# Reading a Helical Interface: Binder Changes on a Minor Capsid Protein

One asparagine stands out on this target. Most of its neighbors along the helix are greasy or very small, so a polar side chain there is a rare chance for a hydrogen bond in a surface that otherwise rewards shape and hydrophobicity. The target is a bacterial minor capsid protein, possibly a single domain of it, and the binder is a minibinder of 92 residues.

Target sequence: MYRYLDKLLEAEKKKIRSAFNRVSVMGFDELNVINTRKTTASMYDKFLEENEALYLKAAKDAYRKAVKAAKAEGYEGEEEEINGAFVVGLLAGYNLVTGYLYGKEADRKRLRLNEQIYTAREYGNRNMFQDSLRRAANLWWTQTTQYGISAVDEATVKGFTDMGVERVQWIAADDEKTCPTCGARDNKIYKIQDLPPKPHYGCRCYIVPVKTKE

Starting binder sequence: MQKPFYKMRKAGMKAYEIAKKDPKKGLIEFLEKYIEIAEEEGFEERAKKVKNKLEKLSKRELRKYKRIQKKLEKNSNNENVAKLLKFFRKFF

In silico complex, binder last:
């Protein structure tokens, strides 16, 4: 279910690491710190563009797989193209849950990183500089992963719904079975409109369609 | 899976279909649905912010939305998705 997403995420992780490494190499002691503001603005704008592309690709792939899986179980229905409106709706929904506007969240992270860099420079503390960059990269990676999983999950629900799937079976991935809530849901059957929310960030539990006659 | 995601995803798709024929109506329906969902979930400050922006919706903003919507209808690629999300930053 998440195999293509994980491939996209690994490629993006390398881009994130490379971008933060370039900031690290800019230099700590020189006038390059004065240019840090412009560099981080450019970096986070690029991350936003890359993430939006990632979510659209992941959603289209997940939708196609969901439709194929539903058809394999005897469902037929009208397919409806995944497009940019889906991604906008997804990110607006995530804003409601998290309390942060997608783009404003990036601005907050960028501005906080800038302040941490300036503080590290003021104290002459290279370890603080490196730690700030590492933590900012990890925070952005965490957000990228969570939004990517949400894109796959919502596109899967759309694909099953479009094909007329009414009931789905919850499948807990091996690493999710240690979560008491996810473990308790494993193999349970739900009406698709009654699916409970995932209990934690990064949850890789997925759903499969129940055959048309149960 | 999460109710707000599902409701907003459906609102986005519905607004897109409406906007093909009437971009203003599509945009307003999307923003009104966001307000409704935010109020239902108890996010009153977010609902108030979007409500205020909707009340102050200018002709210039509507023309910009119309252009972006037409591009998205023609090609649902990453560039056009980014333009639509950038437009909505001012409302959320």
């Amino acid at each position: 279910m998440y195999r293509y997403l994980d491939k996209l995420l690994e490629a993006e992780k390398k881009k994130i690491r490379s971008a933060f490494n370039r900031v690290s190499v800019m230099g700590f002691d020189e006038l390059n710190v004065i240019n840090t503001r412009k560099t981080t603005a450019s970096m986070y704008d690029k991350f936003l563009e890359e993430n939006e592309a990632l979510y659209l690709k992941a959603a289209k792939d997940a939708y196609r797989k969901a439709v194929k899986a539903a058809k394999a179980e005897g469902y037929e229905g009208e397919e409806e193209e995944i497009n940019g409106a889906f991604v906008v709706g997804l990110l607006a929904g995530y804003n409601l849950v998290t309390g942060y506007l997608y783009g404003k969240e990036a601005d907050r992270k960028r501005l906080r990183l800038n302040e941490q860099i300036y503080t590290a420079r003021e104290y002459g503390n290279r370890n603080m500089f490196q730690d700030s960059l590492r933590r900012a990269a990890n925070l952005w990676w965490t957000q990228t992963t969570q939004y990517g999983i949400s894109a796959v999950d919502e596109a899967t629900v759309k694909g099953f719904t479009d094909m007329g799937v009414e009931r789905v079976q919850w499948i807990a991935a091996d690493d999710e079975k240690t979560c008491p809530t996810c473990g308790a849901r494993d193999n349970k059957i739900y009406k698709i409109q009654d699916l409970p929310p995932k209990p934690h960030y990064g949850c890789r539990c997925y759903i499969v369609p129940v055959k048309t006659k149960e | 899976m999460q109710k707000p995601f599902y409701k907003m995803r459906k609102a986005g798709m519905k607004a897109y279909e409406i906007a093909k024929k009437d971009p203003k109506k599509g945009l307003i329906e999307f923003l009104e649905k966001y307000i409704e969902i935010a109020e239902e979930e108890g996010f009153e400050e977010r609902a108030k912010k979007v409500k205020n922006k909707l009340e102050k919706l200018s002709k210039r903003e509507l023309r910009k939305y119309k252009r972006i919507q037409k591009k998205l209808e023609k090609n649902s690629n990453n560039e056009n998705v980014a333009k639509l999300l950038k437009f909505f930053r001012k409302f959320f």

The asparagine is the target's N95. Around it, F86 through T98 form the greasy helix, with G89, A92 and G93 leaving little side chain in the way. To one side lie the charged E154 and K158, to another the acidic E49 and E52, and a loop around L195 and P197 closes the edge. The starting binder covers this with helix 1 (F5, M8, R9, M13), helix 2 (Y34, I37), R46 on helix 3 and helix 5 (L84, L85, F88).

All structures and outcomes here are computed, not measured, and experiments could disagree. Each variant is compared with the best design so far, called the parent.

## Y34I and N78M

This variant changes Y34 on helix 2 and N78 on helix 5. The model output for Y34I with N78M is impaired binding to the target, so the parent stays. In the parent, Y34 rests against the target's A92 and L96 and hydrogen-bonds to N95, while N78 touches A53. Neither new side chain is placed with confidence. A likely factor is that isoleucine's side chain cannot form a hydrogen bond, leaving N95 without its partner, but the pair does not separate the two changes.

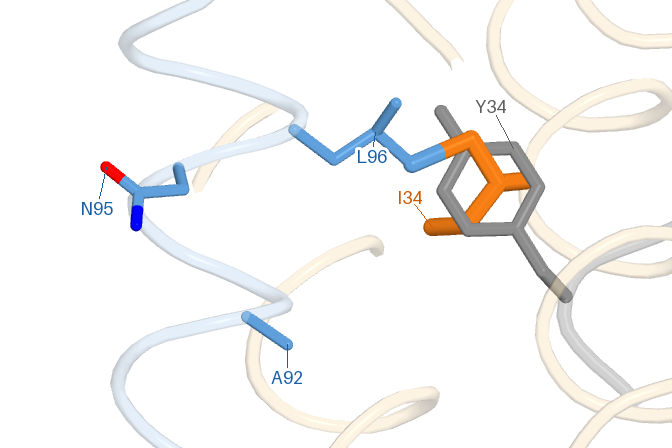
Close-up of Y34I, with the old side chain gray, the new one orange, and the target's A92, N95 and L96 blue. Dashes in these pictures mark polar contacts in a single prediction; the text goes by what most predictions agree on, which may be fewer bonds.

## M13E and S58T

Here M13 on helix 1 becomes glutamate, and S58, in a loop, becomes threonine. Upon M13E and S58T, the complex is predicted to form more readily, and this variant becomes the parent. M13 lies against the target's E80, F86 and K158. E13 keeps only K158, but now forms a salt bridge with it. Opposite charges offer a plausible reason for the gain. Position 58 has no steady target contact before or after, though its share remains untested.

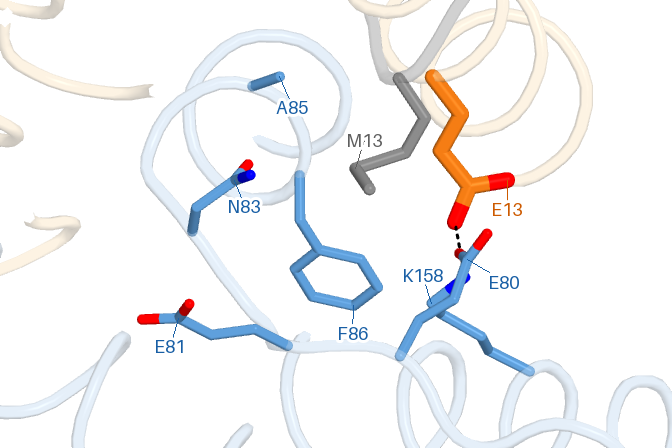
Close-up of M13E beside the target's E80, E81, N83, A85, F86 and K158.

## L85I

L85 sits on helix 5, facing the target's E52, V87, V88 and L91. As for L85I, the binder ends up binding worse by prediction, and the parent stays. I85 keeps E52, V87 and L91 but loses V88, and M8 on helix 1 loses G89 and L96. The two side chains are equally greasy, so the difference probably lies in shape: isoleucine branches closer to the backbone and may fill this spot less well.

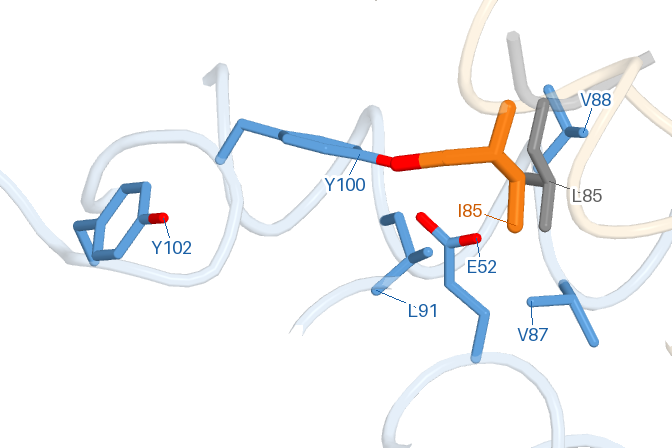
Close-up of L85I with the target's E52, V87, V88, L91, Y100 and Y102.

## S76I and L85R

This variant puts isoleucine at S76, a loop residue beside the target's N83, and arginine at L85. With S76I and L85R in place, the target is engaged worse than by the parent, according to the model, and the parent stays. Neither new side chain gets a reliable position. L85 rests mostly on greasy residues, so a positive charge there is a probable cost, even with the acidic E52 nearby. The two effects cannot be separated.

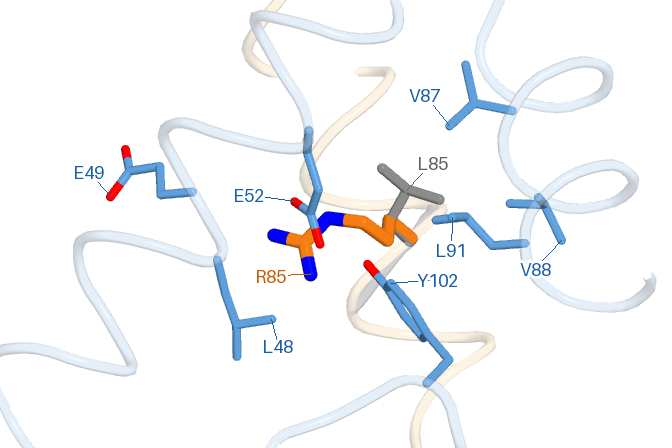
Close-up of L85R, laid onto the earlier design's pose, with the target's L48, E49, E52, V87, V88, L91 and Y102.

## R9M and R89H

Two arginines change together: R9 on helix 1 and R89 on helix 5. Here is the call for R9M and R89H: predicted binding is down, and the parent stays. R9 forms a salt bridge with the target's E154 and lies along F86 and K158. R89 pairs with E52 and touches Y102. Neither replacement is confidently placed. Methionine carries no charge and histidine is often neutral, so weaker pairing with the target's acids is a reasonable inference.

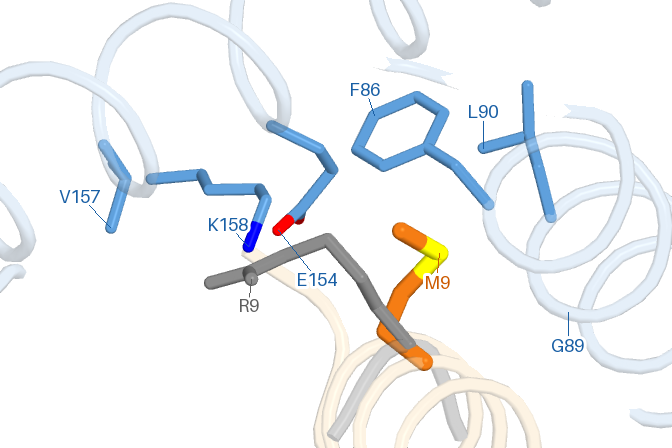
Close-up of R9M with the target's F86, G89, L90, E154, V157 and K158.

## Y34D and F88N

This variant replaces two aromatic residues with small polar ones, at Y34 on helix 2 and F88 on helix 5. Logged against the parent, Y34D with F88N is predicted to be far worse, and it is dropped. Y34 contacts the target's A92 and L96 and hydrogen-bonds to N95; F88 covers V88. The model is unsure where either new side chain goes. Losing greasy bulk at both places probably hurts, but the shares are unknown.

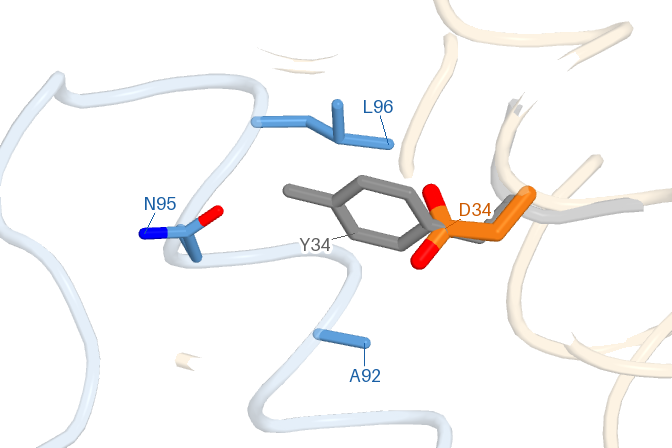
Close-up of Y34D, laid onto the earlier design's pose, with the target's A92, N95 and L96.

## M1R, F5Y and A38W

Three changes arrive together: M1 at the chain's start, F5 on helix 1 and A38 on helix 2. Model output for M1R, F5Y and A38W is impaired binding, and the parent stays. M1 rests on the target's L195, F5 spans G93, Y94, V97, S150 and E154, and A38 only grazes L96. None of the replacements has a trustworthy position. Tryptophan is far larger than alanine and may crowd the interface at 38, but nothing here isolates it.

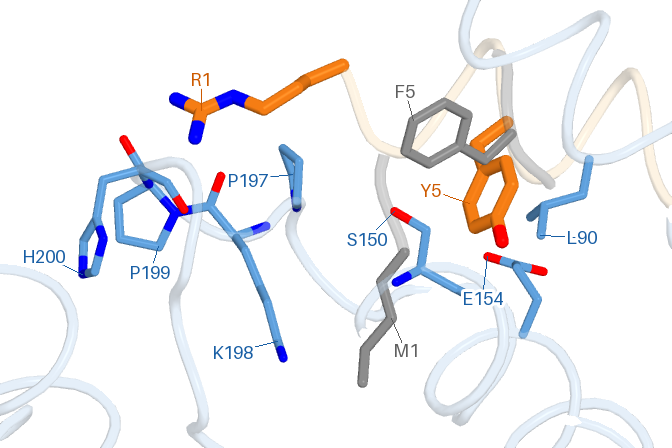
Close-up of F5Y and M1R, laid onto the earlier design's pose, with the target's L90, S150, E154, P197, K198, P199 and H200.

## R46Y

R46 sits on helix 3, where its side chain hydrogen-bonds to the backbone of the target's N95 and lies against L96. Upon R46Y, the complex is predicted to form far less readily, and the parent stays. The model cannot settle on a position for Y46. Tyrosine has neither arginine's positive charge nor its long, flexible chain, which may explain why it is a poor substitute.

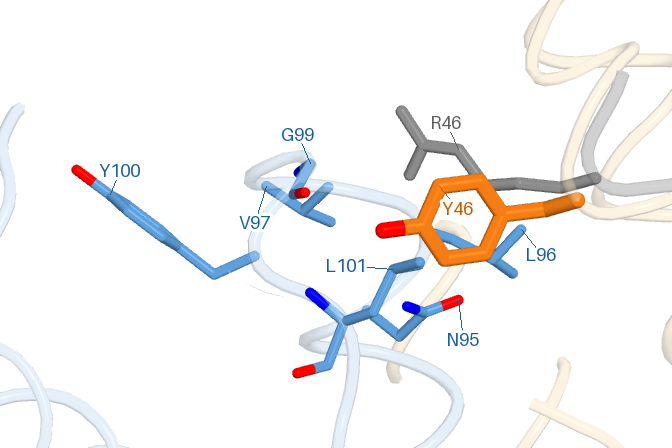
Close-up of R46Y, laid onto the earlier design's pose, with the target's N95, L96, V97, G99, Y100 and L101.

## F5I

F5 returns, this time alone and with an aliphatic replacement. As for F5I, the binder ends up binding better, the model predicts, and I5 joins the parent. The new side chain keeps the target's G93, Y94, V97 and E154 but gives up S150, and M8 loses G89. The contacts therefore do not explain the gain. At most, they suggest that a smaller greasy side chain is enough here and that the aromatic ring is not required.

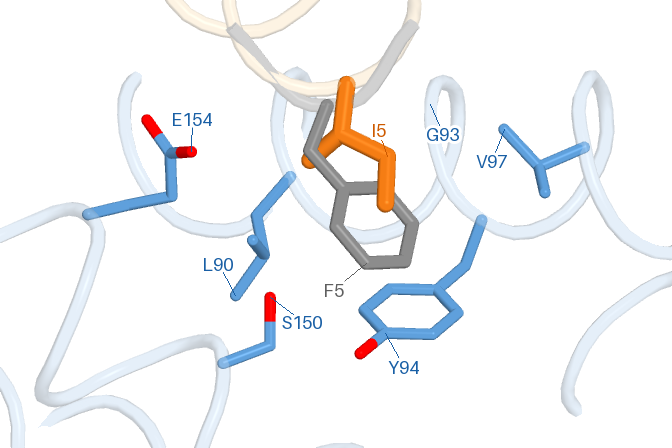
Close-up of F5I with the target's L90, G93, Y94, V97, S150 and E154.

## A38V

A38 on helix 2 grazes the target's L96, and valine adds a little bulk. With A38V in place, the target is engaged worse than by the parent in the model's estimate, and the parent stays. V38 does settle against L96, while M8 gains G89 and V81 gains V87. Yet Y34 loses both its hydrogen bond to N95 and its contact with L96, and I37 loses L96 too. The added bulk probably disturbs better-placed neighbors.

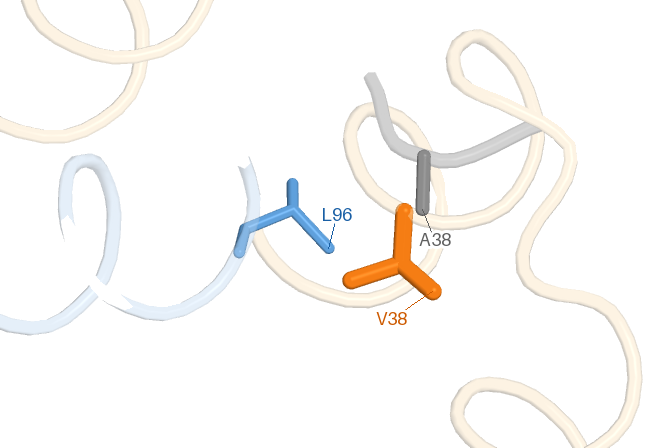
Close-up of A38V beside the target's L96.

## R9K

R9 on helix 1 changes alone, and its positive charge is kept. Here is the call for R9K: binding is predicted to be far down, and the parent stays. K9 still forms the salt bridge with the target's E154 and still touches F86, but it loses K158. Elsewhere, M1 loses L195. Since the charge pair survives, charge alone seems insufficient; arginine's larger, flatter end group may cover this patch better.

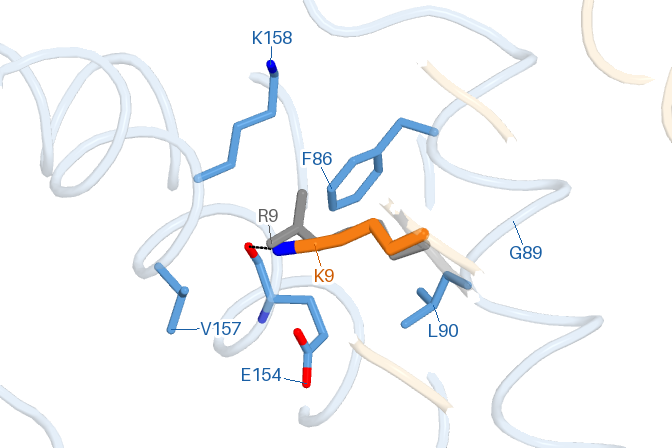
Close-up of R9K with the target's F86, G89, L90, E154, V157 and K158.

## R46W

R46 on helix 3 now becomes tryptophan. Logged against the parent, R46W is predicted to be far worse, and it is dropped. In the parent, the R46 side chain hydrogen-bonds to the backbone of the target's L96 and rests on G99. W46 merely brushes N95, G99 and D107, with no hydrogen bond, although P4 gains L96. A bulky, uncharged ring seems a poor replacement for a long, charged chain.

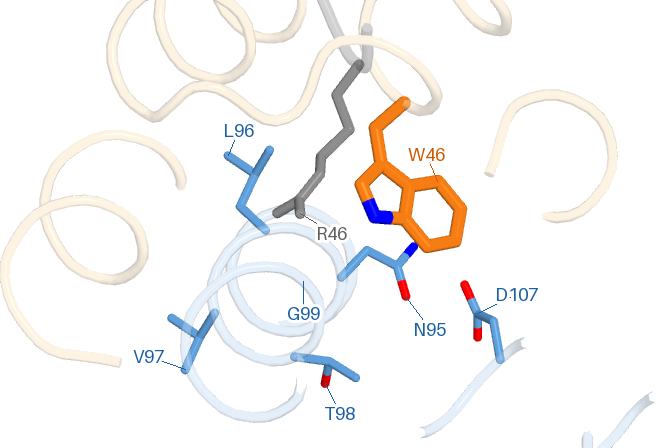
Close-up of R46W with the target's N95, L96, V97, T98, G99 and D107.

## R46K and L84F

This variant pairs lysine at 46 with phenylalanine at L84 on helix 5. Model output for R46K with L84F is impaired binding, and the parent stays. The local contacts look sound: the K46 side chain hydrogen-bonds to the backbone of the target's N95 and L96 and lies against L96, and F84 keeps V88, as L84 did. Farther away, M1 loses L195 and I37 loses L96. The contacts do not show which change is responsible.

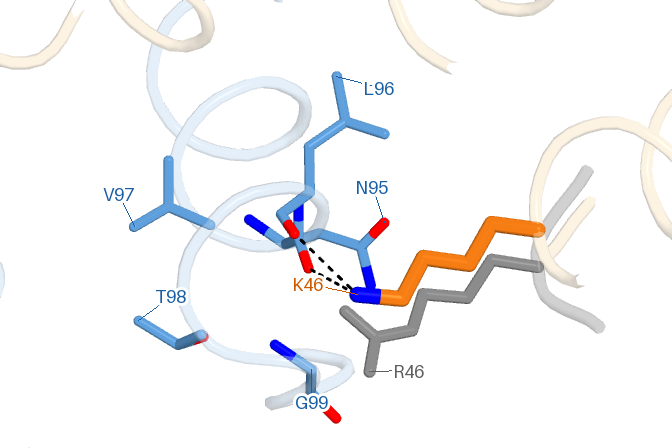
Close-up of R46K with the target's N95, L96, V97, T98 and G99.

## L84Y and L85I

Two neighbors on helix 5 change together. Upon L84Y and L85I, the complex is predicted to form far more readily, and the pair joins the parent. L84 touches only the target's V88, whereas Y84 also reaches G84 and A85. I85 keeps E52, V87 and V88 but loses L91. S76 gains a hydrogen bond to E81, while Q2 loses V97, R9 loses E154 and N78 loses A53. L85I alone was predicted to be worse in an earlier parent, so Y84's wider coverage is a plausible source of the gain, though L84Y is never tried alone.

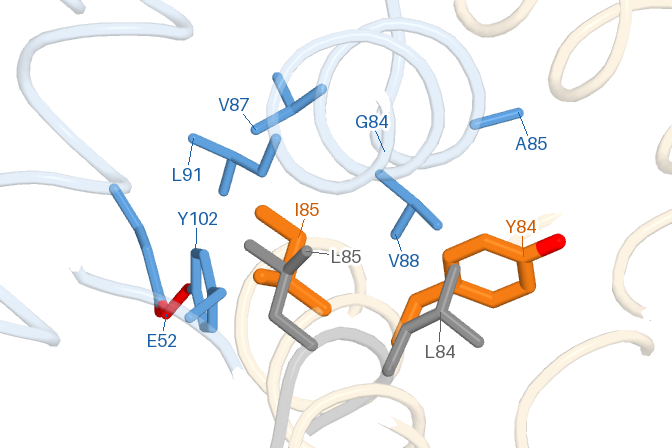
Close-up of L85I and L84Y with the target's E52, G84, A85, V87, V88, L91 and Y102.

## M1F

M1 lies in the loop at the binder's start, touching the target's V157 and L195, with a backbone-to-backbone hydrogen bond to P196. As for M1F, the binder ends up binding about as well as before, by prediction, and the parent stays. F1 spreads over D153, V157, W170, L195, K198 and I207, but the P196 hydrogen bond is gone. F92 also gains N95. Wider greasy contact may simply offset the lost bond.

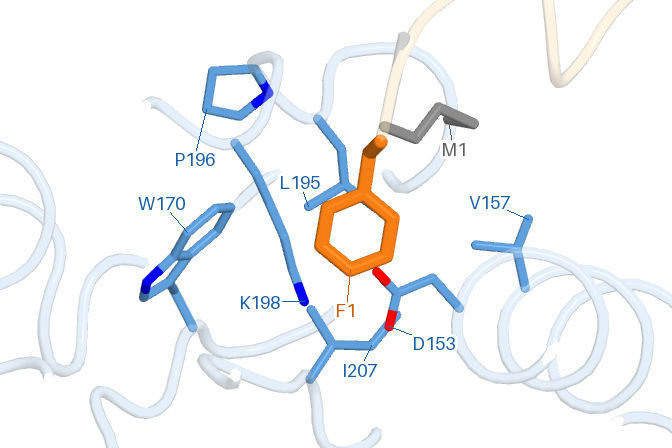
Close-up of M1F with the target's D153, V157, W170, L195, P196, K198 and I207.

## L72R, F88S and F92L

This variant changes L72 on helix 4, F88 on helix 5 and F92 in the final loop. With L72R, F88S and F92L in place, the model has the target engaged far worse than by the parent, which stays. R72 loses L72's faint touch on the target's G84 and A85, and S88 only skims V88. L92 keeps A92 and adds a backbone-to-backbone hydrogen bond with Y102. Q2 gains V97 and P197, but M1 loses P196, E13 loses K158 and S76 loses E81. Serine's small, polar side chain is a likely weakness, though not an isolated one.

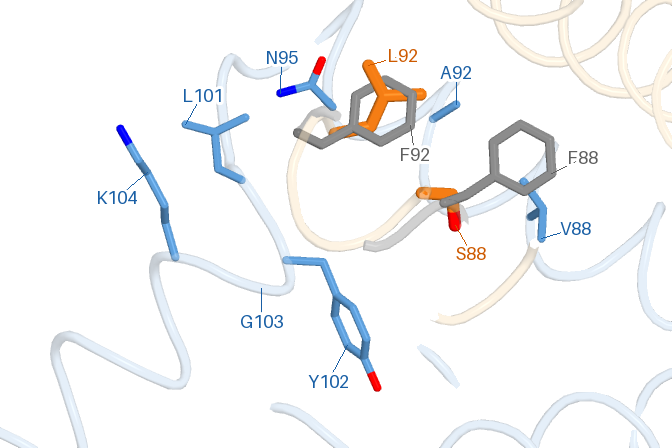
Close-up of F92L and F88S with the target's V88, A92, N95, L101, Y102, G103 and K104.

## K53W and F92L

F92L comes back, now with K53W on helix 3. Here is the call for K53W and F92L: predicted binding is flat, and the parent stays. K53 sits near the target's K104, an unfavorable pairing of like charges, and W53 makes no steady contact. L92 keeps A92, and its backbone hydrogen-bonds to N95, while R46 loses its hydrogen bond to the backbone of L96. Small gains and losses may cancel.

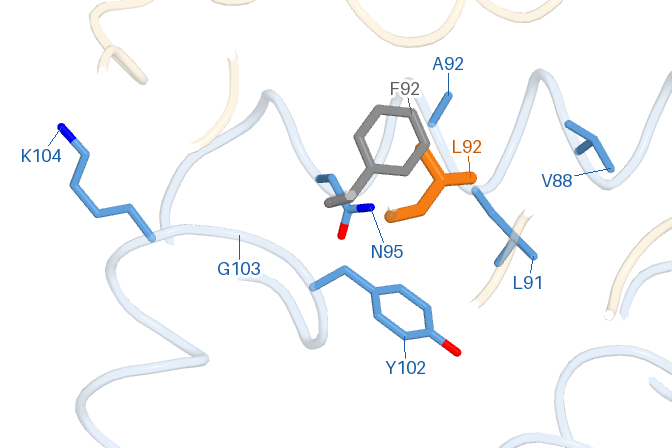
Close-up of F92L with the target's V88, L91, A92, N95, Y102, G103 and K104.

## Y6H, R46K and V81T

Three changes come together: Y6 on helix 1, R46 on helix 3 and V81 on helix 5. Logged against the parent, Y6H, R46K and V81T are predicted to be better, and all three are carried forward. Y6 touches the target's V157; H6 turns to E154, with contact and a hydrogen bond. The K46 side chain hydrogen-bonds to the backbone of N95 and L96, where R46 used L96 and V97. T81 has only a light hold on L56 and G84, less than V81 had. F92 gains N95, and I5 loses E154. The new polar link to E154 may help, but no single change earns the credit.

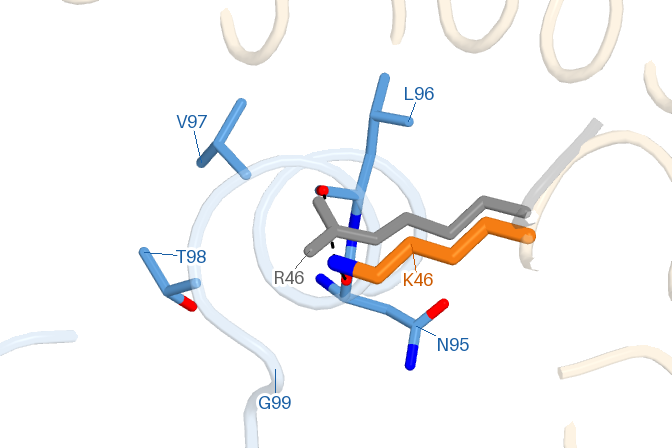
Close-up of R46K with the target's N95, L96, V97, T98 and G99.

## The best design

The last parent is the overall best, predicted to bind far better than the starting design. It carries F5I, Y6H, M13E, R46K, S58T, V81T, L84Y and L85I.

Final binder sequence: MQKPIHKMRKAGEKAYEIAKKDPKKGLIEFLEKYIEIAEEEGFEEKAKKVKNKLEKLTKRELRKYKRIQKKLEKNSNNENTAKYIKFFRKFF

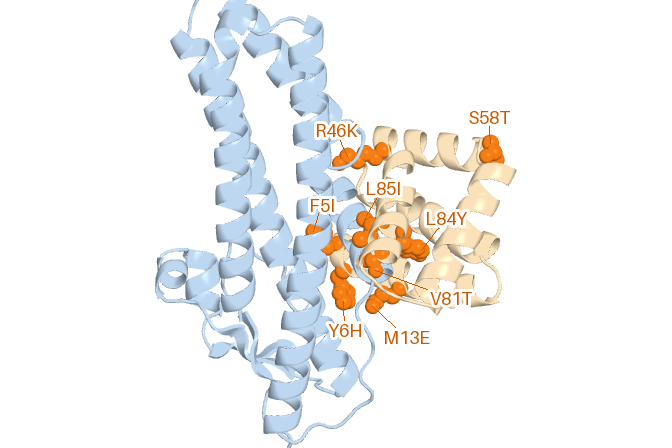
The whole final complex, with the target pale blue, the binder pale orange, and the side chains that differ from the start as orange spheres.

## What this target wants from a binder

The predictions favor a binder that lays greasy side chains along the F86 to T98 helix and places polar ones only where a partner waits. Position 5 does well with isoleucine, which beats phenylalanine in a direct comparison. Position 85 calls for an aliphatic residue, but its best shape seems to depend on context: isoleucine loses alone and wins beside Y84. At 84, tyrosine is the promising choice, with that same caution. Position 88 appears to want its aromatic ring, since both variants with a small polar residue there fare far worse, each alongside other changes.

The polar positions are more exacting. Y34 can serve N95 and the greasy surface together, and neither variant that replaces it does well. Position 46 needs a long, positively charged side chain that can reach the target's backbone; tyrosine and tryptophan each fail alone, while the choice between arginine and lysine stays open. Position 9 favors arginine specifically, as lysine falls far behind despite keeping its salt bridge. Glutamate at 13 suits K158, and histidine at 6 may suit E154, though both arrive with other changes.

Avoid added bulk at 38, where valine alone is enough to hurt. Be wary of charged or small polar groups against the greasy helix. The edges look more forgiving: phenylalanine does as well as methionine at position 1, and leucine at 92 appears in a variant that holds level. Above all, judge a change by what its neighbors lose as well as by what it gains.